# Minibinder variants against the UPF0738 protein Aflv_2116

The target is the UPF0738 protein Aflv_2116 from *Anoxybacillus flavithermus*.

Target sequence: MKCGKIKADIMDDGGTNMKIYVHTAEKKENGWYFLCEASLQGLQAKRHMLVDSDACAFAYILEAADAFVYVIMPKEVWGAIKEALRTNEPVFLVGNDATIELEGIHEEVAYLIENIAGNANYGEEMEQAVTAFFE

Starting binder: GREELKKRLKDLRQTRKDTLQIIKDLEKYIDKKFKKAHAAGLLNAAGKAEKKAALRTVLELKIAYQRIMNMLYDTIKALAQ

Predicted structure:
């Protein structure tokens, strides 16, 4: 399903930027663990997030030695994001070979939610999904 | 006033359009110049640094693009008052 497109999509780059997709969120005693199928060696959390309106997803930015990596968090894990915001619990990205805390995700997602809700510039479907899910 | 908000809205819409075009042009440039050579292992340290600097600029422009969308929303709300 293609979720909302306002005028153009800054995340549709033809593969120029590296993306990692989170497919599962698991709750553990010390926080939420977001699972992906990628190597995380040498990646650093950068405390920045973007919106992927077409995918109805948030993207968290990691820095590699020679690139930036966009961690895509689709609607399937928004329940975990909502709970992490409510409880202020840390969120960790788990790959094939490392685990990285997504530092600053609470502030970044809260800021995005506040600015997307009711804001048709992010696309009607994305705006409505955020409003319905995080209200 | 209201006329100032209308001018701001027009300017923000133009800036959003221009920013998106710059992002798309820069991504095409990066793909054309670096992707093939990088995949083949032909970039030296200077080439890798140049590619990363361009990718950083793309990221910063995407952040700016989102800020413009938030400013558009605020301006539209102010006009609706």
């Amino acid at each position: 399903m293609k979720c909302g497109k306002i005028k153009a999509d800054i995340m549709d780059d033809g593969g120029t930027n590296m993306k990692i997709y989170v497919h599962t969120a698991e709750k553990k005693e010390n926080g939420w663990y977001f699972l992906c199928e990628a190597s995380l060696q040498g990646l650093q959390a950068k405390r920045h997030m973007l919106v992927d309106s077409d995918a109805c997803a948030f993207a968290y930015i990691l820095e590699a030695a020679d690139a930036f990596v966009y961690v895509i968090m689709p609607k399937e894990v928004w329940g975990a994001i909502k709970e992490a915001l409510r409880t202020n619990e840390p969120v960790f990205l788990v790959g094939n070979d490392a685990t990285i805390e997504l530092e600053g995700i609470h502030e970044e997602v809260a800021y995005l939610i506040e600015n997307i809700a009711g804001n048709a510039n992010y696309g009607e479907e994305m705006e409505q999904a955020v409003t319905a899910f995080f209200e | 006033g209201r006329e100032e908000l209308k001018k701001r809205l027009k300017d923000l819409r133009q800036t959003r359009k221009d920013t998106l075009q710059i992002i798309k042009d820069l991504e095409k440039y990066i793909d054309k110049k670096f992707k093939k050579a990088h995949a083949a292992g032909l970039l030296n340290a200077a080439g890798k640094a140049e590619k990363k600097a361009a990718l950083r600029t793309v990221l910063e422009l995407k952040i700016a693009y989102q800020r413009i969308m938030n400013m558009l929303y605020d301006t539209i709300k102010a006009l609706a008052q």

All structures and binding outcomes here are computed predictions, not laboratory measurements.

## Helix 1 and the far end of helix 2

The first step makes Leu20Tyr + Lys48Arg in the starting binder. Leu20, on helix 1, rests against target Ile10, while Lys48, on helix 2, grazes target Asp66. Predicted binding is essentially unchanged, so the start remains the running best. Tyr20 reaches target Lys7 as well as Ile10, and Arg48 stays peripheral. The larger ring seems to fit without adding much.

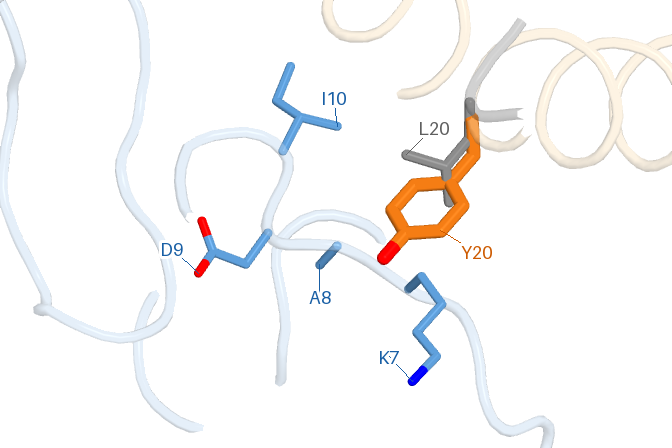
Leu20Tyr beside target Lys7 and Ile10, with the old side chain gray, the new one orange and target residues blue. In every panel, a dashed line is a polar contact in that particular model; a bond that most other predictions lack is treated as absent in the text.

Next comes Arg2Lys + Lys24Glu + Asn70Thr. Arg2 has no lasting contact, Lys24 hydrogen-bonds to the target backbone at Asp9 and Asp12, and Asn70 bonds to target Tyr111 and Tyr122 while touching Asn115. The variant ranks worse and is dropped. Glu24 loses its hold on that acidic stretch, and Thr70 retains only target Asn115. Either loss of hydrogen bonding could be responsible.

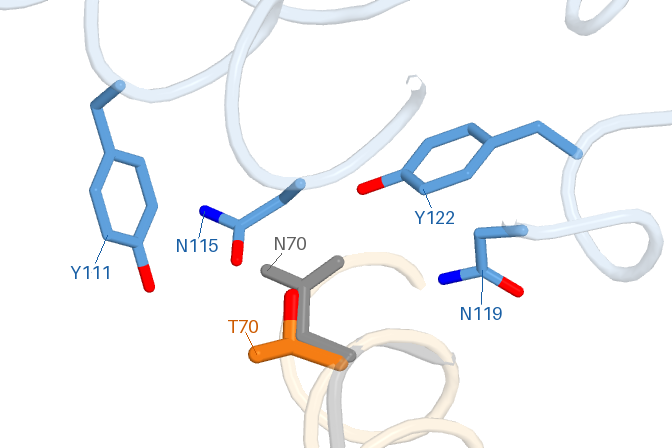
Asn70Thr among target Tyr111, Asn115 and Tyr122.

Met69Leu + Tyr73Asn alters helix 2. Met69 lies against target Asn121 and Tyr122, with a backbone bond to Asn119. Tyr73 covers target Gly118 and Asn119 and bonds to the Ala117 backbone. The pair is predicted to be helpful and becomes the running best. Leu69 preserves the methionine's contacts, Asn73 touches only target Asn119, and binder Arg16 gains a bond to the target's Asn121 backbone. A less flexible leucine or a smaller residue beside the loop may fit better, but their effects are not separated.

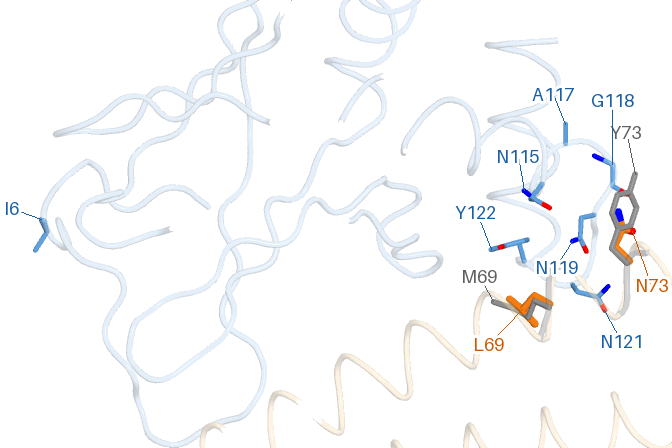
Met69Leu + Tyr73Asn facing target Gly118, Asn119, Asn121 and Tyr122.

In Glu27Lys + Leu72Met, the outgoing residues touch target Thr16 and Asn121, respectively. The design ranks about the same and is not kept. Lys27 bonds to the target backbone at Asp9, Ile10 and Asp12, but Met72 only skims target Asn121, to which binder Arg16 loses a bond. Gains and losses may cancel.

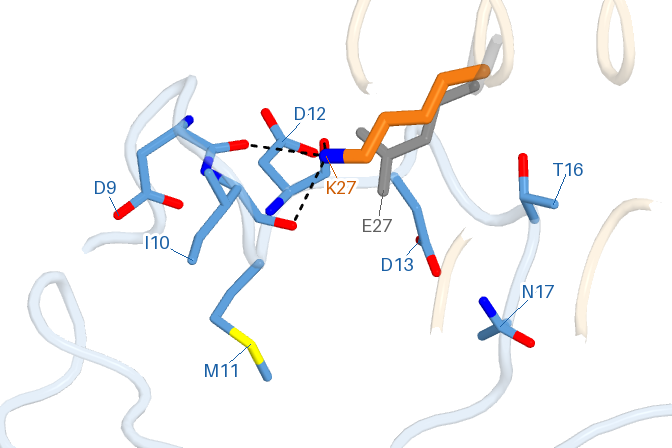
Glu27Lys near target Asp9, Ile10, Asp12 and Thr16.

Asp31Lys + Asn70Asp replaces a residue that grazes target Thr16 and one that touches target Asn115 and bonds to Tyr122. Predicted binding is reduced, and the running best stands. Lys31 forms a salt bridge with target Asp13 and Asp70 keeps the asparagine's partners, yet binder Arg16 and Lys52 lose bonds to target Asn121 and Ala65, respectively. A charge at position 70 may be costly to shield from water.

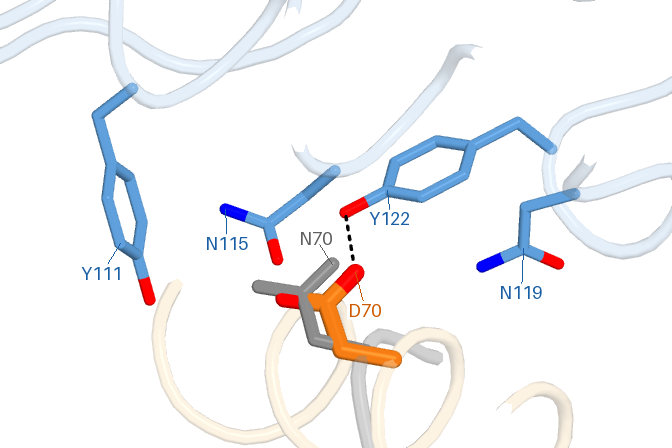
Asn70Asp with target Tyr111, Asn115 and Tyr122.

## The target's strands and adjoining loops

Lys52Phe + Gln66Ile changes two helix 2 residues. Lys52 forms a salt bridge with target Glu63, bonds to the backbone of Ala64 and Ala65, and lies against Asp66 and Phe68. Gln66 sits by target Leu50 and Tyr122 and bonds to the Val51 backbone. By the model, the variant is far less likely to bind, and it is discarded. The binder can no longer be placed reliably. Neither new side chain can form hydrogen bonds, which plausibly removes polar anchors.

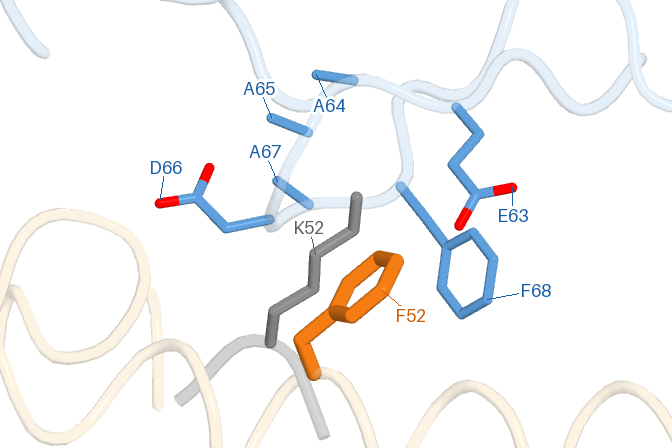
Lys52Phe with the target segment from Glu63 to Phe68.

The following step is His38Asn + Lys52Tyr + Asn73Thr. His38 brushes target Gly14, Lys52 holds target Glu63 and the adjacent loop, and Asn73 meets target Asn119. It ranks far worse and is set aside. The binder docks differently, with Asn38 against target Lys7 and Thr73 out of steady contact. Tyr52 hydrogen-bonds to target Glu63 but lacks the salt bridge and backbone bonds. Both aromatic replacements suggest a need for lysine here, although neither is tested alone.

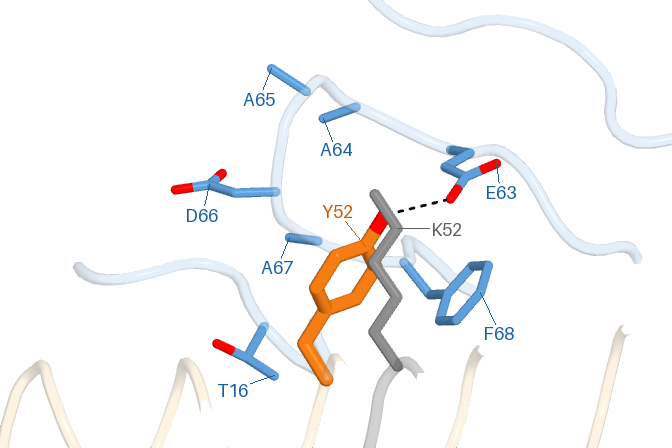
Lys52Tyr near target Glu63, Asp66 and Phe68, with the old binder superimposed on the new pose.

Asp31Lys + Lys62Glu pairs the position beside target Thr16 with a lysine lying across target Leu50 and Tyr70. The combination is predicted to be harmless but is not carried forward. Lys31 again bridges to target Asp13, and Glu62 trades the target's Leu50 for a hydrogen bond to Tyr70. Since Lys31 is tolerated here, Asn70Asp is the likelier cause of the earlier decline.

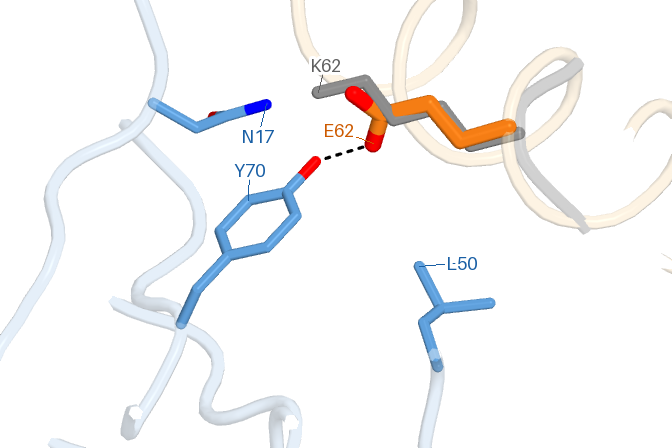
Lys62Glu beside target Asn17, Leu50 and Tyr70.

Lys35Tyr + Arg56Tyr replaces a lysine touching target Gly14 and an arginine that forms a salt bridge with target Glu63 and leans on Phe68. Predicted binding is greatly reduced, leaving the running best in place. No dependable arrangement of the complex emerges. Loss of a positive partner for target Glu63 would agree with the results at binder position 52, though Tyr35 may contribute.

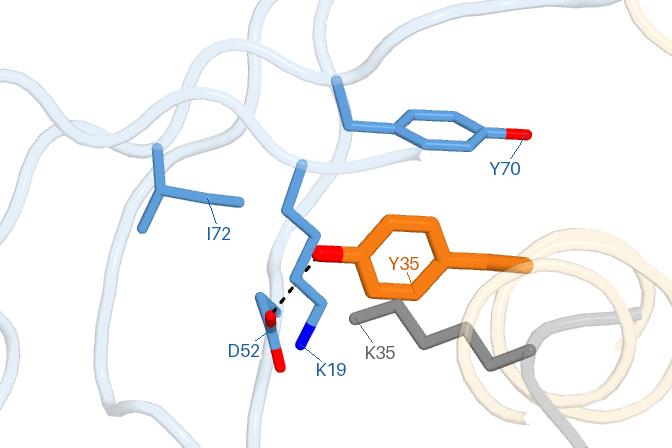
Lys35Tyr with target Lys19, Asp52, Tyr70 and Ile72, the old binder overlaid on the new pose.

In Lys62Glu + Ile76Gln, Lys62 again starts against target Leu50 and Tyr70, while Ile76 scarcely reaches target Asn121. This design ranks slightly better and becomes the running best. Glu62 hydrogen-bonds to target Tyr70, and Gln76 to target Asn121. Because Lys62Glu brings no gain in its other pairing, the amide at position 76 is the more plausible contributor, offering a polar partner where isoleucine cannot.

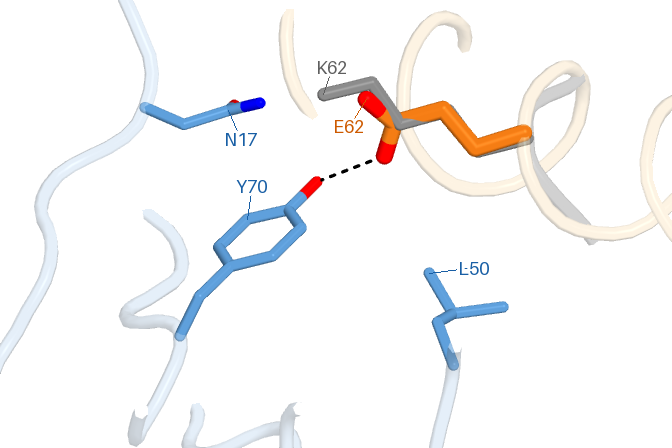
Lys62Glu with target Tyr70, Leu50 and Asn17.

## The loops around target Gly15 and Asp66

Glu27Lys + Asp31Glu + Lys51Arg follows. Glu27 and Asp31 lightly touch target Gly15, and Lys51 skims target Gly14 and Asp66. Predicted binding is slightly improved, and all three replacements join the running best. Lys27 settles against target Thr16, Arg51 bonds to the target's Asp66 backbone, and Glu31 remains marginal. Arginine's reach may help, as may less negative charge near acidic loops, although an earlier variant with Glu27Lys shows no gain.

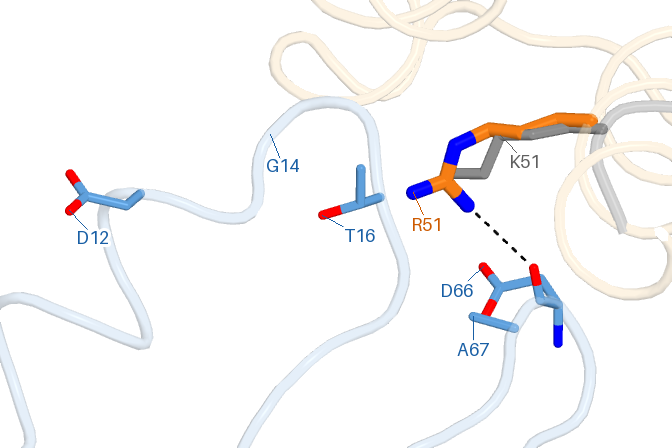
Lys51Arg near target Gly14, Thr16 and Asp66.

Arg16Ser + Lys35Ser shortens an arginine that now only grazes target Asn121 and a lysine resting on target Gly14. The model finds binding about equally likely, and the pair is not adopted. Ser16 has no stable contact, and Ser35 just reaches target Asp13 and Gly14. Neither long side chain appears essential, which points to Arg56Tyr in the earlier tyrosine pair, unless bulk at position 35 is itself a problem.

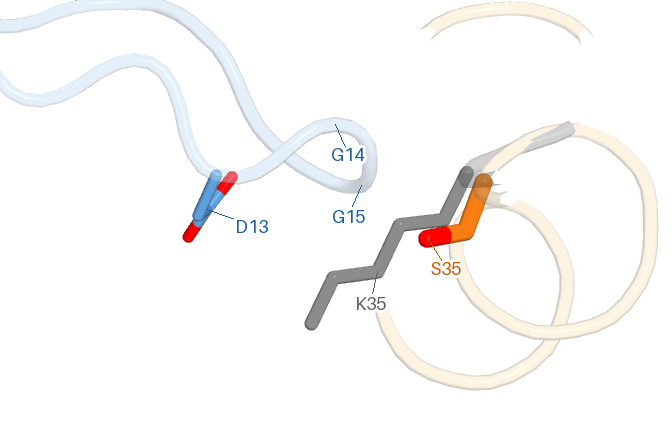
Lys35Ser beside target Asp13, Gly14 and Gly15.

## Around target Val51, Asn121 and Tyr70

Gln66Trp + Leu72Gln replaces the glutamine set among target Leu50, Val51 and Tyr122 and the leucine against target Asn121. The step is predicted to be very harmful and is rejected. Trp66 still bonds to the target's Val51 backbone but touches Ser53 instead of Leu50. Gln72 makes little contact, and several binder contacts with the target's Gly14 to Asn17 loop are exchanged for others. The bulky ring may shift the binder, though losing Leu72 could also matter.

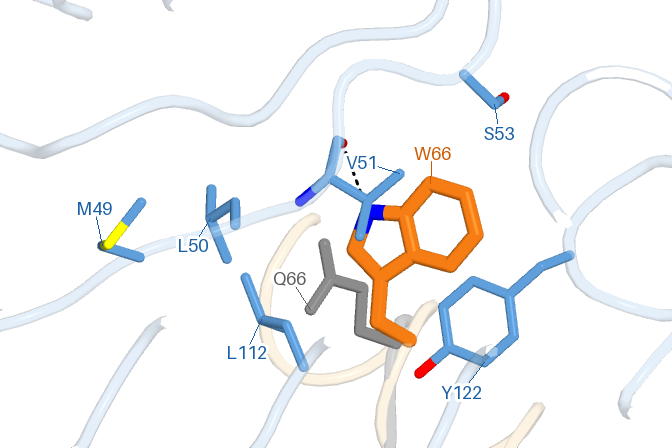
Gln66Trp among target Leu50, Val51, Ser53 and Tyr122.

With Arg16Lys + Thr75Val, the arginine starts in faint contact with target Asn121 and the threonine has no regular partner. Predicted binding is about unchanged, so the running best is retained. Lys16 and Val75 are as peripheral as their predecessors, which probably explains the small effect.

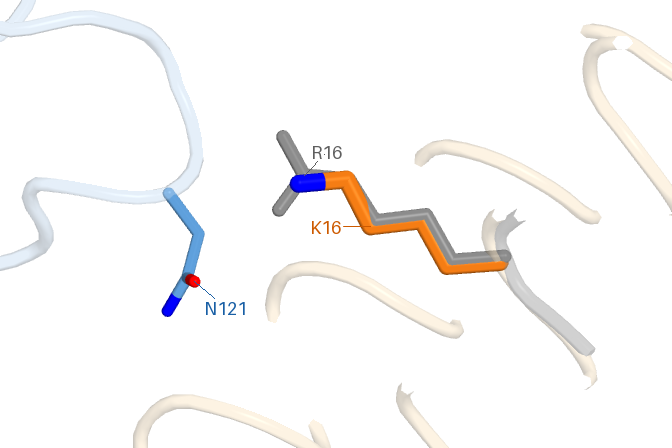
Arg16Lys next to target Asn121.

Ala45Glu + Glu62Lys changes an alanine with no steady contact and reverts the glutamate bonded to target Tyr70. The variant ranks about level and is not taken forward. Glu45 stays off the interface, while Lys62 bonds to target Asn17 and Tyr70 and regains Leu50. Either charge seems acceptable, perhaps because a tyrosine hydroxyl can both donate and accept hydrogen bonds.

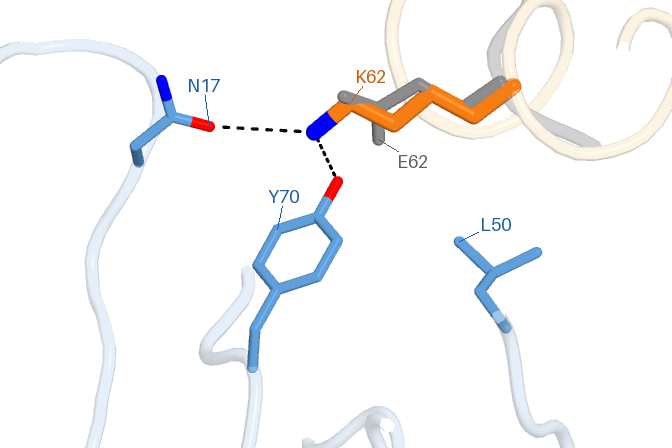
Glu62Lys facing target Asn17, Leu50 and Tyr70.

## The whole interface

The best design carries Glu27Lys + Asp31Glu + Lys51Arg + Lys62Glu + Met69Leu + Tyr73Asn + Ile76Gln. It ranks far better than the start, and its interface is predicted with confidence.

Final binder: GREELKKRLKDLRQTRKDTLQIIKDLKKYIEKKFKKAHAAGLLNAAGKAERKAALRTVLELEIAYQRILNMLNDTQKALAQ

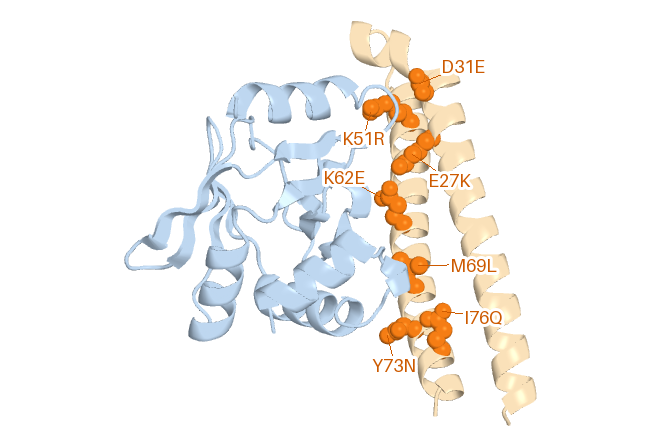
The final complex, with the target pale blue, the binder pale orange and side chains that differ from the start as orange spheres.

The predictions favor an interface carried by helix 2. Binder Lys52 and Arg56 supply positive charge to target Glu63, while binder Leu55, Leu59 and Ile63, never varied, provide nonpolar contact around target Ala67, Phe68 and Leu50. Neutral amides suit binder positions 66 and 70, which bond to the target's Val51 backbone and Tyr122. Near target Asn119 and Asn121, the favored binder has leucines at 69 and 72, asparagine at 73 and glutamine at 76. Lys27 and Arg51 accompany a slight gain, position 62 accepts lysine or glutamate, and much of the tested helix 1 surface tolerates change.

Because replacements come in groups, individual roles remain inferences. Within that limit, the predictions disfavor aromatic residues at binder positions 52 and 56, isoleucine or tryptophan at 66, and threonine or aspartate at 70.